# Substitutions in an antibody Fv against a cytochrome c5 family protein

The surface this Fv covers is a mostly helical patch on a cytochrome c5 family protein from Verrucomicrobiales. Acidic and basic side chains lie there among leucine, isoleucine and polar residues.

Target: MKFTFVVCLTLVSCQPEKESEASSTSEEKSSPAHPWDWEPTDSALVKGKQIYLAECAGCHNEGEEGAPALTKSKEWTKRSEQGLTILYDHAINGFNGPDGEMPARGGTPSLTDEEVKIAVRFIVESAK

Starting Fv: VH: EVQLQQSGAELVRPGALVKLSCKASGFTFTSYAMHWVKQRPEQGLELIGWINPGTGNTIYDPKFQDKASITADTSSNTAYLQLSSLTSEDTAVYYCARDYGIALAYWGQGTTLTVSS VL: DIKMTQSPSSMSASLGESVTITCKASRDVIKDLSWYQQKPWKSPKTLIYYSNNLFDGVPSRFSGSGSGQDYSLTISSLESDDTATYYCLQSFYTPYTFGSGTKLELK

Predicted complex (target, then binder):
Amino acid sequence: MKFTFVVCLTLVSCQPEKESEASSTSEEKSSPAHPWDWEPTDSALVKGKQIYLAECAGCHNEGEEGAPALTKSKEWTKRSEQGLTILYDHAINGFNGPDGEMPARGGTPSLTDEEVKIAVRFIVESAK
Amino acid sequence: EVQLQQSGAELVRPGALVKLSCKASGFTFTSYAMHWVKQRPEQGLELIGWINPGTGNTIYDPKFQDKASITADTSSNTAYLQLSSLTSEDTAVYYCARDYGIALAYWGQGTTLTVSS
Amino acid sequence: DIKMTQSPSSMSASLGESVTITCKASRDVIKDLSWYQQKPWKSPKTLIYYSNNLFDGVPSRFSGSGSGQDYSLTISSLESDDTATYYCLQSFYTPYTFGSGTKLELK
Repeated sequence: MKFTFVVCLTLVSCQPEKESEASSTSEEKSSPAHPWDWEPTDSALVKGKQIYLAECAGCHNEGEEGAPALTKSKEWTKRSEQGLTILYDHAINGFNGPDGEMPARGGTPSLTDEEVKIAVRFIVESAK
Repeated sequence: EVQLQQSGAELVRPGALVKLSCKASGFTFTSYAMHWVKQRPEQGLELIGWINPGTGNTIYDPKFQDKASITADTSSNTAYLQLSSLTSEDTAVYYCARDYGIALAYWGQGTTLTVSS
Repeated sequence: DIKMTQSPSSMSASLGESVTITCKASRDVIKDLSWYQQKPWKSPKTLIYYSNNLFDGVPSRFSGSGSGQDYSLTISSLESDDTATYYCLQSFYTPYTFGSGTKLELK
């Protein structure tokens, strides 16, 4: 199975596992095939998506290094119900979870608190 | 059910130090931030700050930075608000609150602090 | 710090009327805005979160709207139980900041 989409290839080439490609050739859905394909209309969330794709997606799209996968929408809903204060704090300052370590700011120290928060909001809204 | 049980009313003198408590039950204490809120008589609500009990991280409103110290004890599921160098401006009801999403959805019953000479 | 300008500071209205309370943030708070009702001697209760989501158990006559810097709470078909003070809260910028409150009295 060959995916020509560079983003999918990049993820697959870093991993020995399978990959997937969203295609609308036979699907009725106007909805995105994956949460990271969602196109928000709010300008802050558009920026949040850009930050997520650049800095967070490598771990969170499919759950690399113990990161919670964005495709696990029920799990993300539960995390957001635990409160966004904690989600923001973990993303900004880093977190040692039971399944691994999340680096502060996704490993990009130049991100501002607000940029990190907007990326977290993109995650929460896309998982809905 | 989520419950936040706060310590009883305090009557203290100016210059003293007080430590208010908020005992949590019905949820995993280390999974939620605990917020502290001040309300002076017939006044609005002011957020003092919050603690992440799982990491110990705290954030304060700058105007409370030198007044308040927020701590948590995970063995007793209790958050604390310590107020120092008390003045009449510190006379207020103090609430603890846990968030849900972006809202402060669960509130303690409040602790009345009276600073009187 | 983010300033939350809440208006009006107080209002009177009759049973069955519709009222609107507004909050303006000094910066875009990306719908990290919530509304609270507080009755005398009671802890605040959450009404609305994420600008327009009704919290569980809150009557549907309460509704929220807004984005960016401008938010509102509308109470339709006022009931006597709605006599209270109402607060908005932005929770995007640290420190989180409340509006100054709106005292609603029924005639």

Numbering is sequential along each chain, rather than by an antibody scheme. Binder residues carry VH or VL, and unprefixed residues belong to the target. At the outset, VH lies along the stretch from E81 to D89, while VL reaches A44, Y88 and the helix bearing E114, K117, I118 and R121.

All structures and effects here are computed predictions of the interface, not measurements. Each step modifies the reference, the best design up to that point, and is compared with it.

## Step 1: VL Y93F

VL Y93F leaves the ranking essentially unchanged. Both rings rest against E114, so the hydroxyl of this CDR-L3 tyrosine appears to add little. The starting design remains the reference.

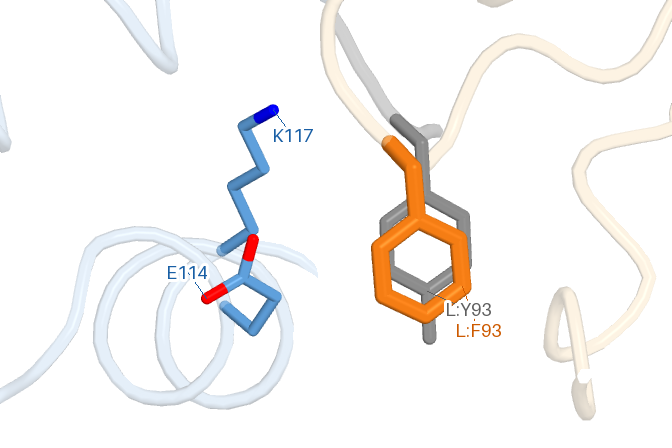
VL Y93F near E114 and K117, with the old side chain gray, the new one orange and target residues blue. In every panel, a dashed line is a polar contact in that particular model; some don't hold up in repeat predictions, and the text doesn't count them.

## Step 2: VH Y32E

VH Y32E ranks better and becomes the reference. In CDR-H1, glutamate keeps the tyrosine's contact with Q82 and adds a hydrogen bond to the G83 backbone. VH G101 also gains a backbone bond with Q82. G83 sits just before a helix begins, where exposed backbone NH groups often welcome a carboxylate, which may explain the gain.

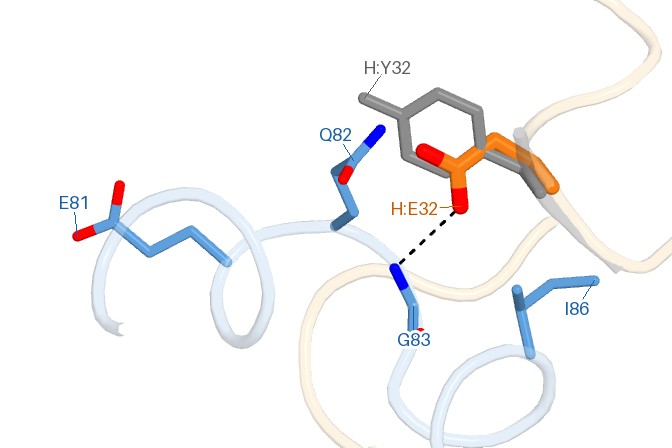
VH Y32E with E81, Q82, G83 and I86.

## Step 3: VH G101F

With VH G101F, predicted affinity increases. This CDR-H3 position keeps its backbone hydrogen bonds to Q82 and L84, and now has a ring to lay against L84. The added nonpolar contact probably outweighs losses elsewhere, including the bond from the VL I30 backbone to R121. The substitution joins the reference.

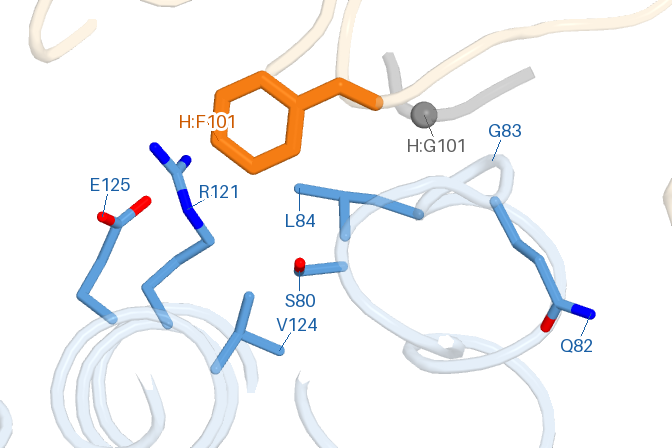
VH G101F with S80, Q82, L84 and V124.

## Step 4: VH T55F + VL D32I

The predicted effect of VH T55F + VL D32I is strongly negative, and the pair is dropped. Beforehand, VH T55 in CDR-H2 only grazes D89, H90 and F95, while VL D32 in CDR-L1 forms a salt bridge with R121. Afterwards, the Fv has no reliable placement on the target. Isoleucine cannot keep that bridge and phenylalanine adds bulk, but their effects cannot be separated.

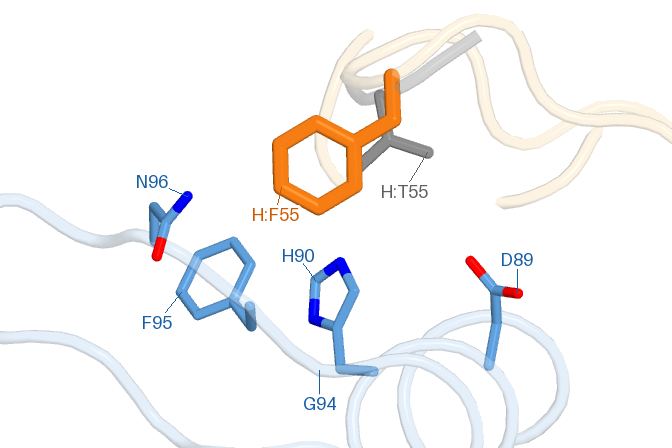
VH T55F with D89, H90 and F95.

## Step 5: VL D32E

VL D32E ranks worse, so aspartate stays. The longer acid preserves the R121 salt bridge and reaches Y88, touching it and forming a hydrogen bond. However, VH E32 loses its bond to G83 and VH H35 lets go of T85. The cost may lie in these more distant changes.

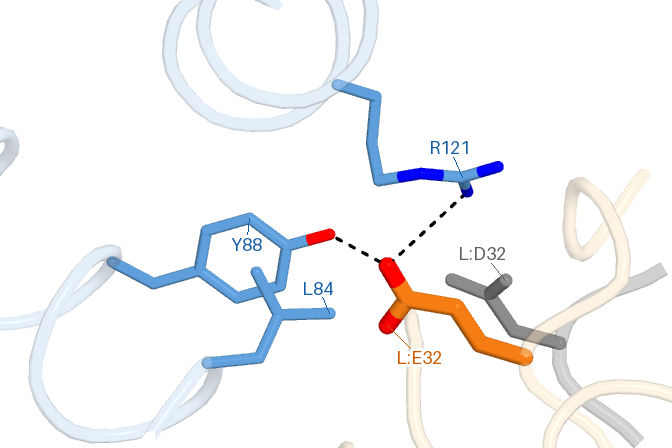
VL D32E with L84, Y88 and R121.

## Step 6: VH F101T

Predicted affinity decreases with VH F101T, which is set aside. Threonine makes backbone bonds with S80, E81 and L84, but it leans on E81 and gives up the ring's packing against L84. The bonds from VH E32 to G83 and VH D99 to L84 also disappear. Backbone bonding seems unable to replace the larger nonpolar surface.

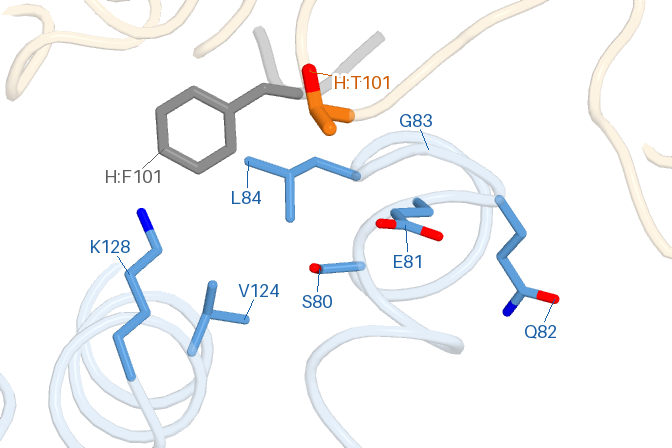
VH F101T with S80, E81, Q82 and L84.

## Step 7: VH N52L + VH F101L

Together, VH N52L + VH F101L rank worse, and neither is kept. In CDR-H2, leucine touches T85, I86 and D89 but cannot reproduce the asparagine's hydrogen bonds to D89 and H90. VH L101 holds no lasting contact with the target, and the Fv shifts position. Either substitution, or both, could be responsible.

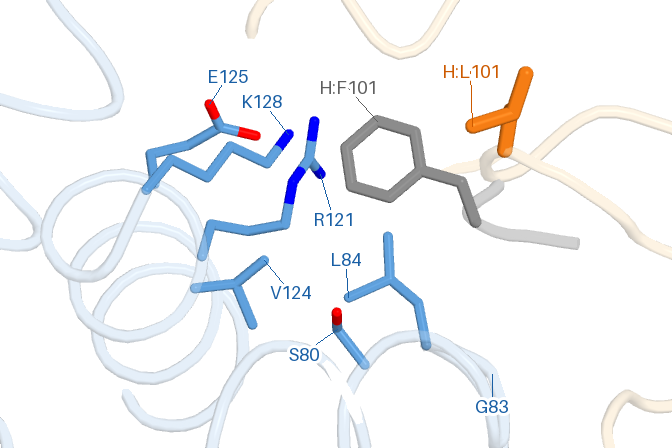
VH F101L with S80, G83, L84 and V124.

## Step 8: VH E32Y

VH E32Y, a return to the starting residue, has a negative predicted effect. Tyrosine still meets Q82, but the G83 hydrogen bond goes, along with the bonds from VH D99 to L84 and VH F101 to Q82. Contacts gained by VL apparently fail to compensate. The reference retains glutamate, in agreement with step 2.

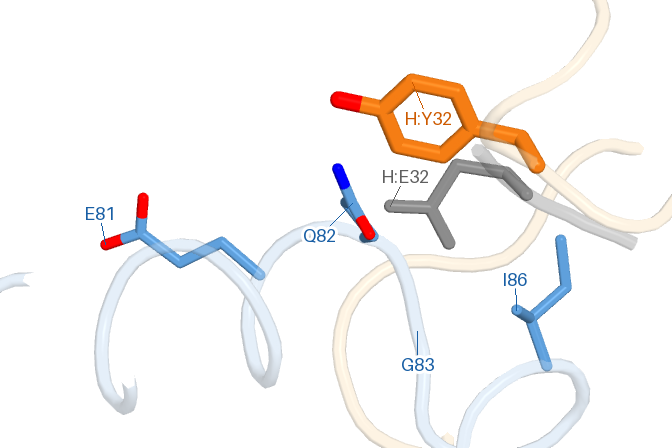
VH E32Y with E81, Q82, G83 and I86.

## Step 9: VH E32K

For VH E32K, predicted affinity decreases, and the reference stands. Lysine touches Q82 but cannot accept a hydrogen bond from the G83 backbone, and VH F101 trades its packing on L84 for S80. Since glutamate, tyrosine and lysine all reach Q82, the carboxylate is the likely advantage.

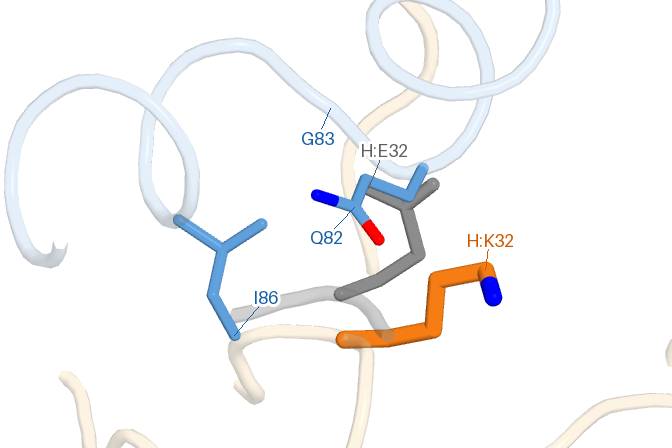
VH E32K with Q82, G83 and I86.

## Step 10: VH F101N

VH F101N ranks worse and is discarded. Asparagine sustains neither the backbone bonds nor the L84 packing of phenylalanine, while VH E32 loses G83 and VH H35 loses T85. As with threonine, a small polar side chain looks poorly matched to the surface of L84.

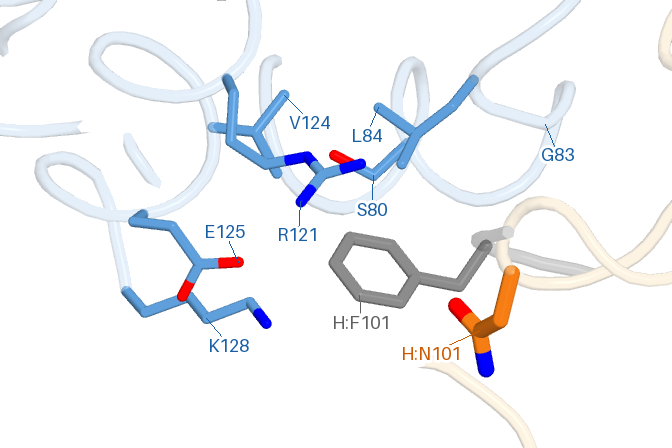
VH F101N with S80, G83, L84 and V124.

## Step 11: VH D99E + VL Y50F

The predicted effect of VH D99E + VL Y50F is positive, and both enter the reference. In CDR-H3, glutamate preserves the aspartate's contact with G83 and its hydrogen bonds to the L84 and T85 backbone and to T85 itself. It also adds packing against T85. In CDR-L2, phenylalanine settles against L84 and R121, where tyrosine only brushes R121.

Closer packing at either site could account for the gain. It comes despite the loss of the VH E32 bond to G83 and the VH H35 contacts with T85, so neither appears indispensable.

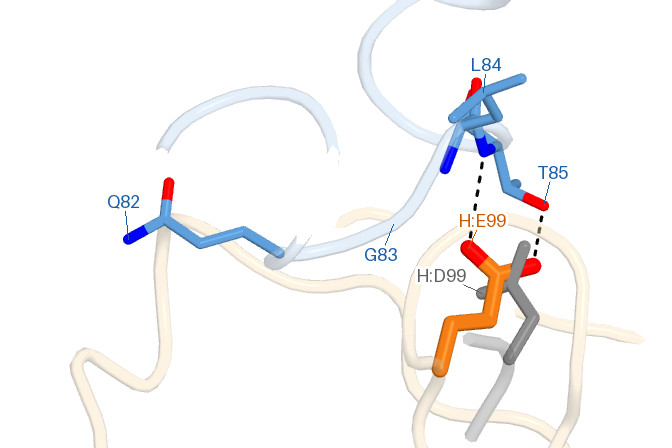
VH D99E with Q82, G83, L84 and T85.

## Step 12: VL D32L

VL D32L lowers predicted affinity and is not retained. In this reference, aspartate has both a hydrogen bond to Y88 and a salt bridge with R121. Leucine lies against R121 but can make neither interaction, suggesting that nonpolar contact is a poor exchange for charge pairing here.

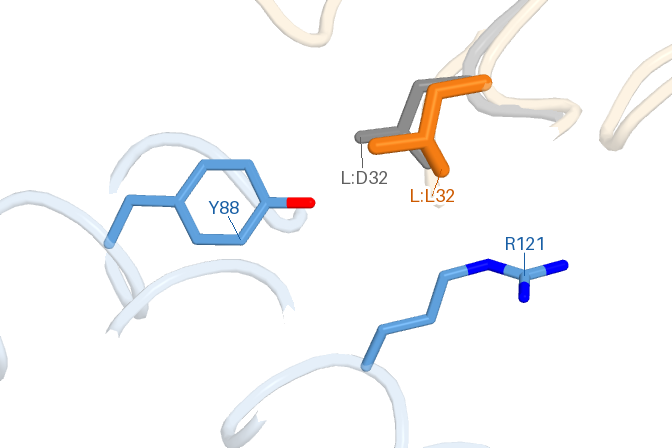
VL D32L with Y88 and R121.

## Step 13: VH S31L

VH S31L has a neutral predicted effect. In CDR-H1, serine only skims Q82 and I86, whereas leucine makes fuller contact with Q82. Touching this polar side chain seems to offer little, and the reference keeps serine.

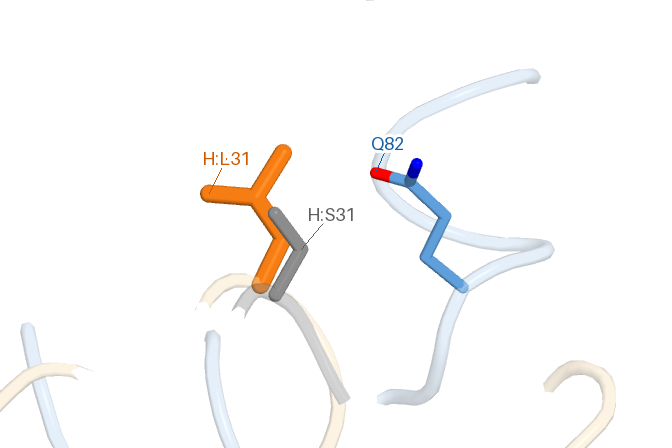
VH S31L beside Q82.

## Step 14: VL D32E

On the present reference, VL D32E ranks about the same, so aspartate remains. Glutamate maintains the Y88 hydrogen bond and R121 salt bridge, and adds packing against both residues. The VH contacts it cost in step 5 are already absent, which may be why it now carries no penalty.

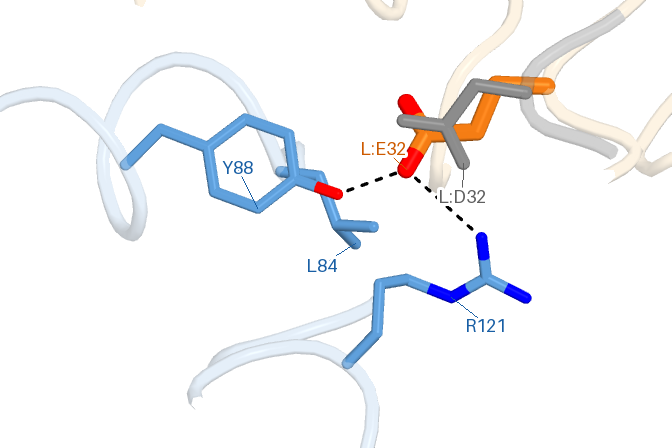
VL D32E with L84, Y88 and R121.

## Step 15: VH Y100F

Predicted affinity holds roughly steady with VH Y100F, which is not carried forward. Either ring in this CDR-H3 position sits against E81, implying little role for the hydroxyl. VH F101 loses a backbone bond with S80 at no evident cost.

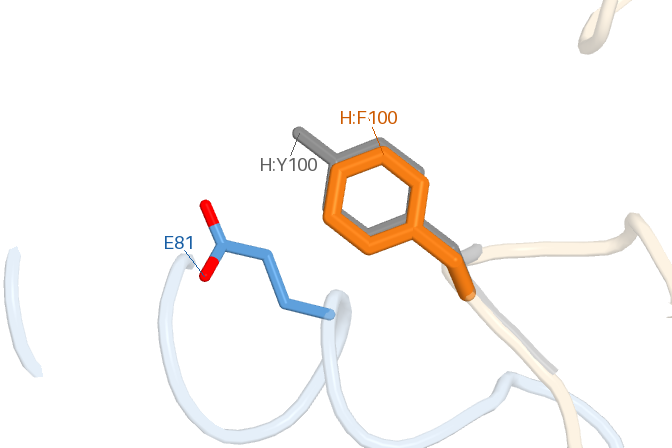
VH Y100F beside E81.

## Step 16: VH E99F + VL K31E

VH E99F + VL K31E ranks far worse, and the reference is unchanged. VH F99 still contacts G83 and T85, but forfeits the glutamate's hydrogen bonds to L84 and T85. In CDR-L1, a lysine on the fringe of D42 and R121 becomes an acid close to the acidic D42. Lost bonds and charge repulsion are both plausible causes, and this pairing cannot distinguish them.

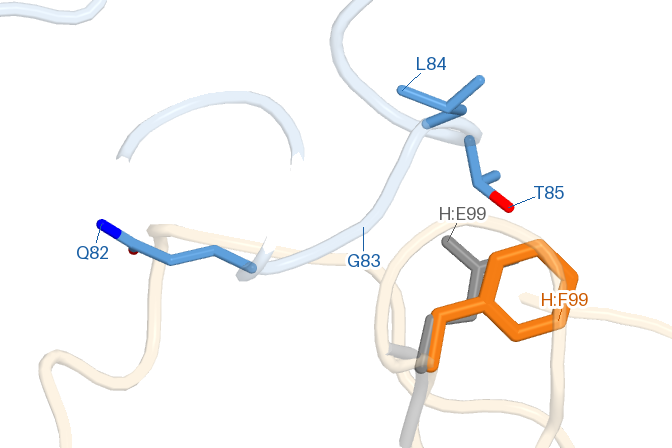
VH E99F with Q82, G83, L84 and T85.

## The final design

The best design is the reference from step 11, carrying VH Y32E + VH D99E + VH G101F + VL Y50F. It ranks far better than the start, and its interface is predicted with confidence.

Final Fv: VH: EVQLQQSGAELVRPGALVKLSCKASGFTFTSEAMHWVKQRPEQGLELIGWINPGTGNTIYDPKFQDKASITADTSSNTAYLQLSSLTSEDTAVYYCAREYFIALAYWGQGTTLTVSS VL: DIKMTQSPSSMSASLGESVTITCKASRDVIKDLSWYQQKPWKSPKTLIYFSNNLFDGVPSRFSGSGSGQDYSLTISSLESDDTATYYCLQSFYTPYTFGSGTKLELK

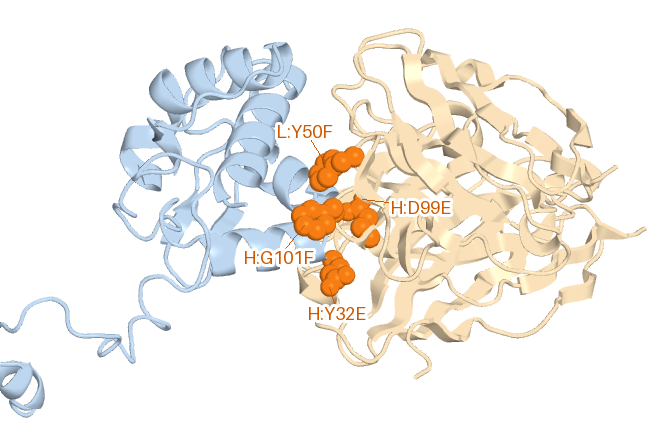
The final complex, with the target pale blue, the binder pale orange and side chains that differ from the start shown as orange spheres.

## What this target wants from a binder

The predictions favor acids near the start of the helix at G83, L84 and T85. Glutamate at VH 32 outranks tyrosine and lysine, although its G83 bond is absent from the final model. An acid at VH 99 hydrogen-bonds to L84 and T85, and a ring at VH 101 covers L84, outranking glycine, threonine and asparagine. VH E99 and VL F50, which contacts L84 and R121, are favored as a pair.

R121 and Y88 are best met by an acid at VL 32, with aspartate the more consistent choice. VH W50, VH N52 and VH N57 engage D89, and VL F92 covers E114, K117 and I118, though none is tested alone. Removing the hydroxyl at VL 93 or VH 100, or placing leucine at VH 31, makes little difference.

The predictions argue against lysine at VH 32, small polar residues at VH 101 and aliphatic residues at VL 32. More tentatively, because the evidence comes from paired substitutions, they discourage nonpolar replacements at VH 52, VH 55 and VH 99, and an acid at VL 31 beside D42.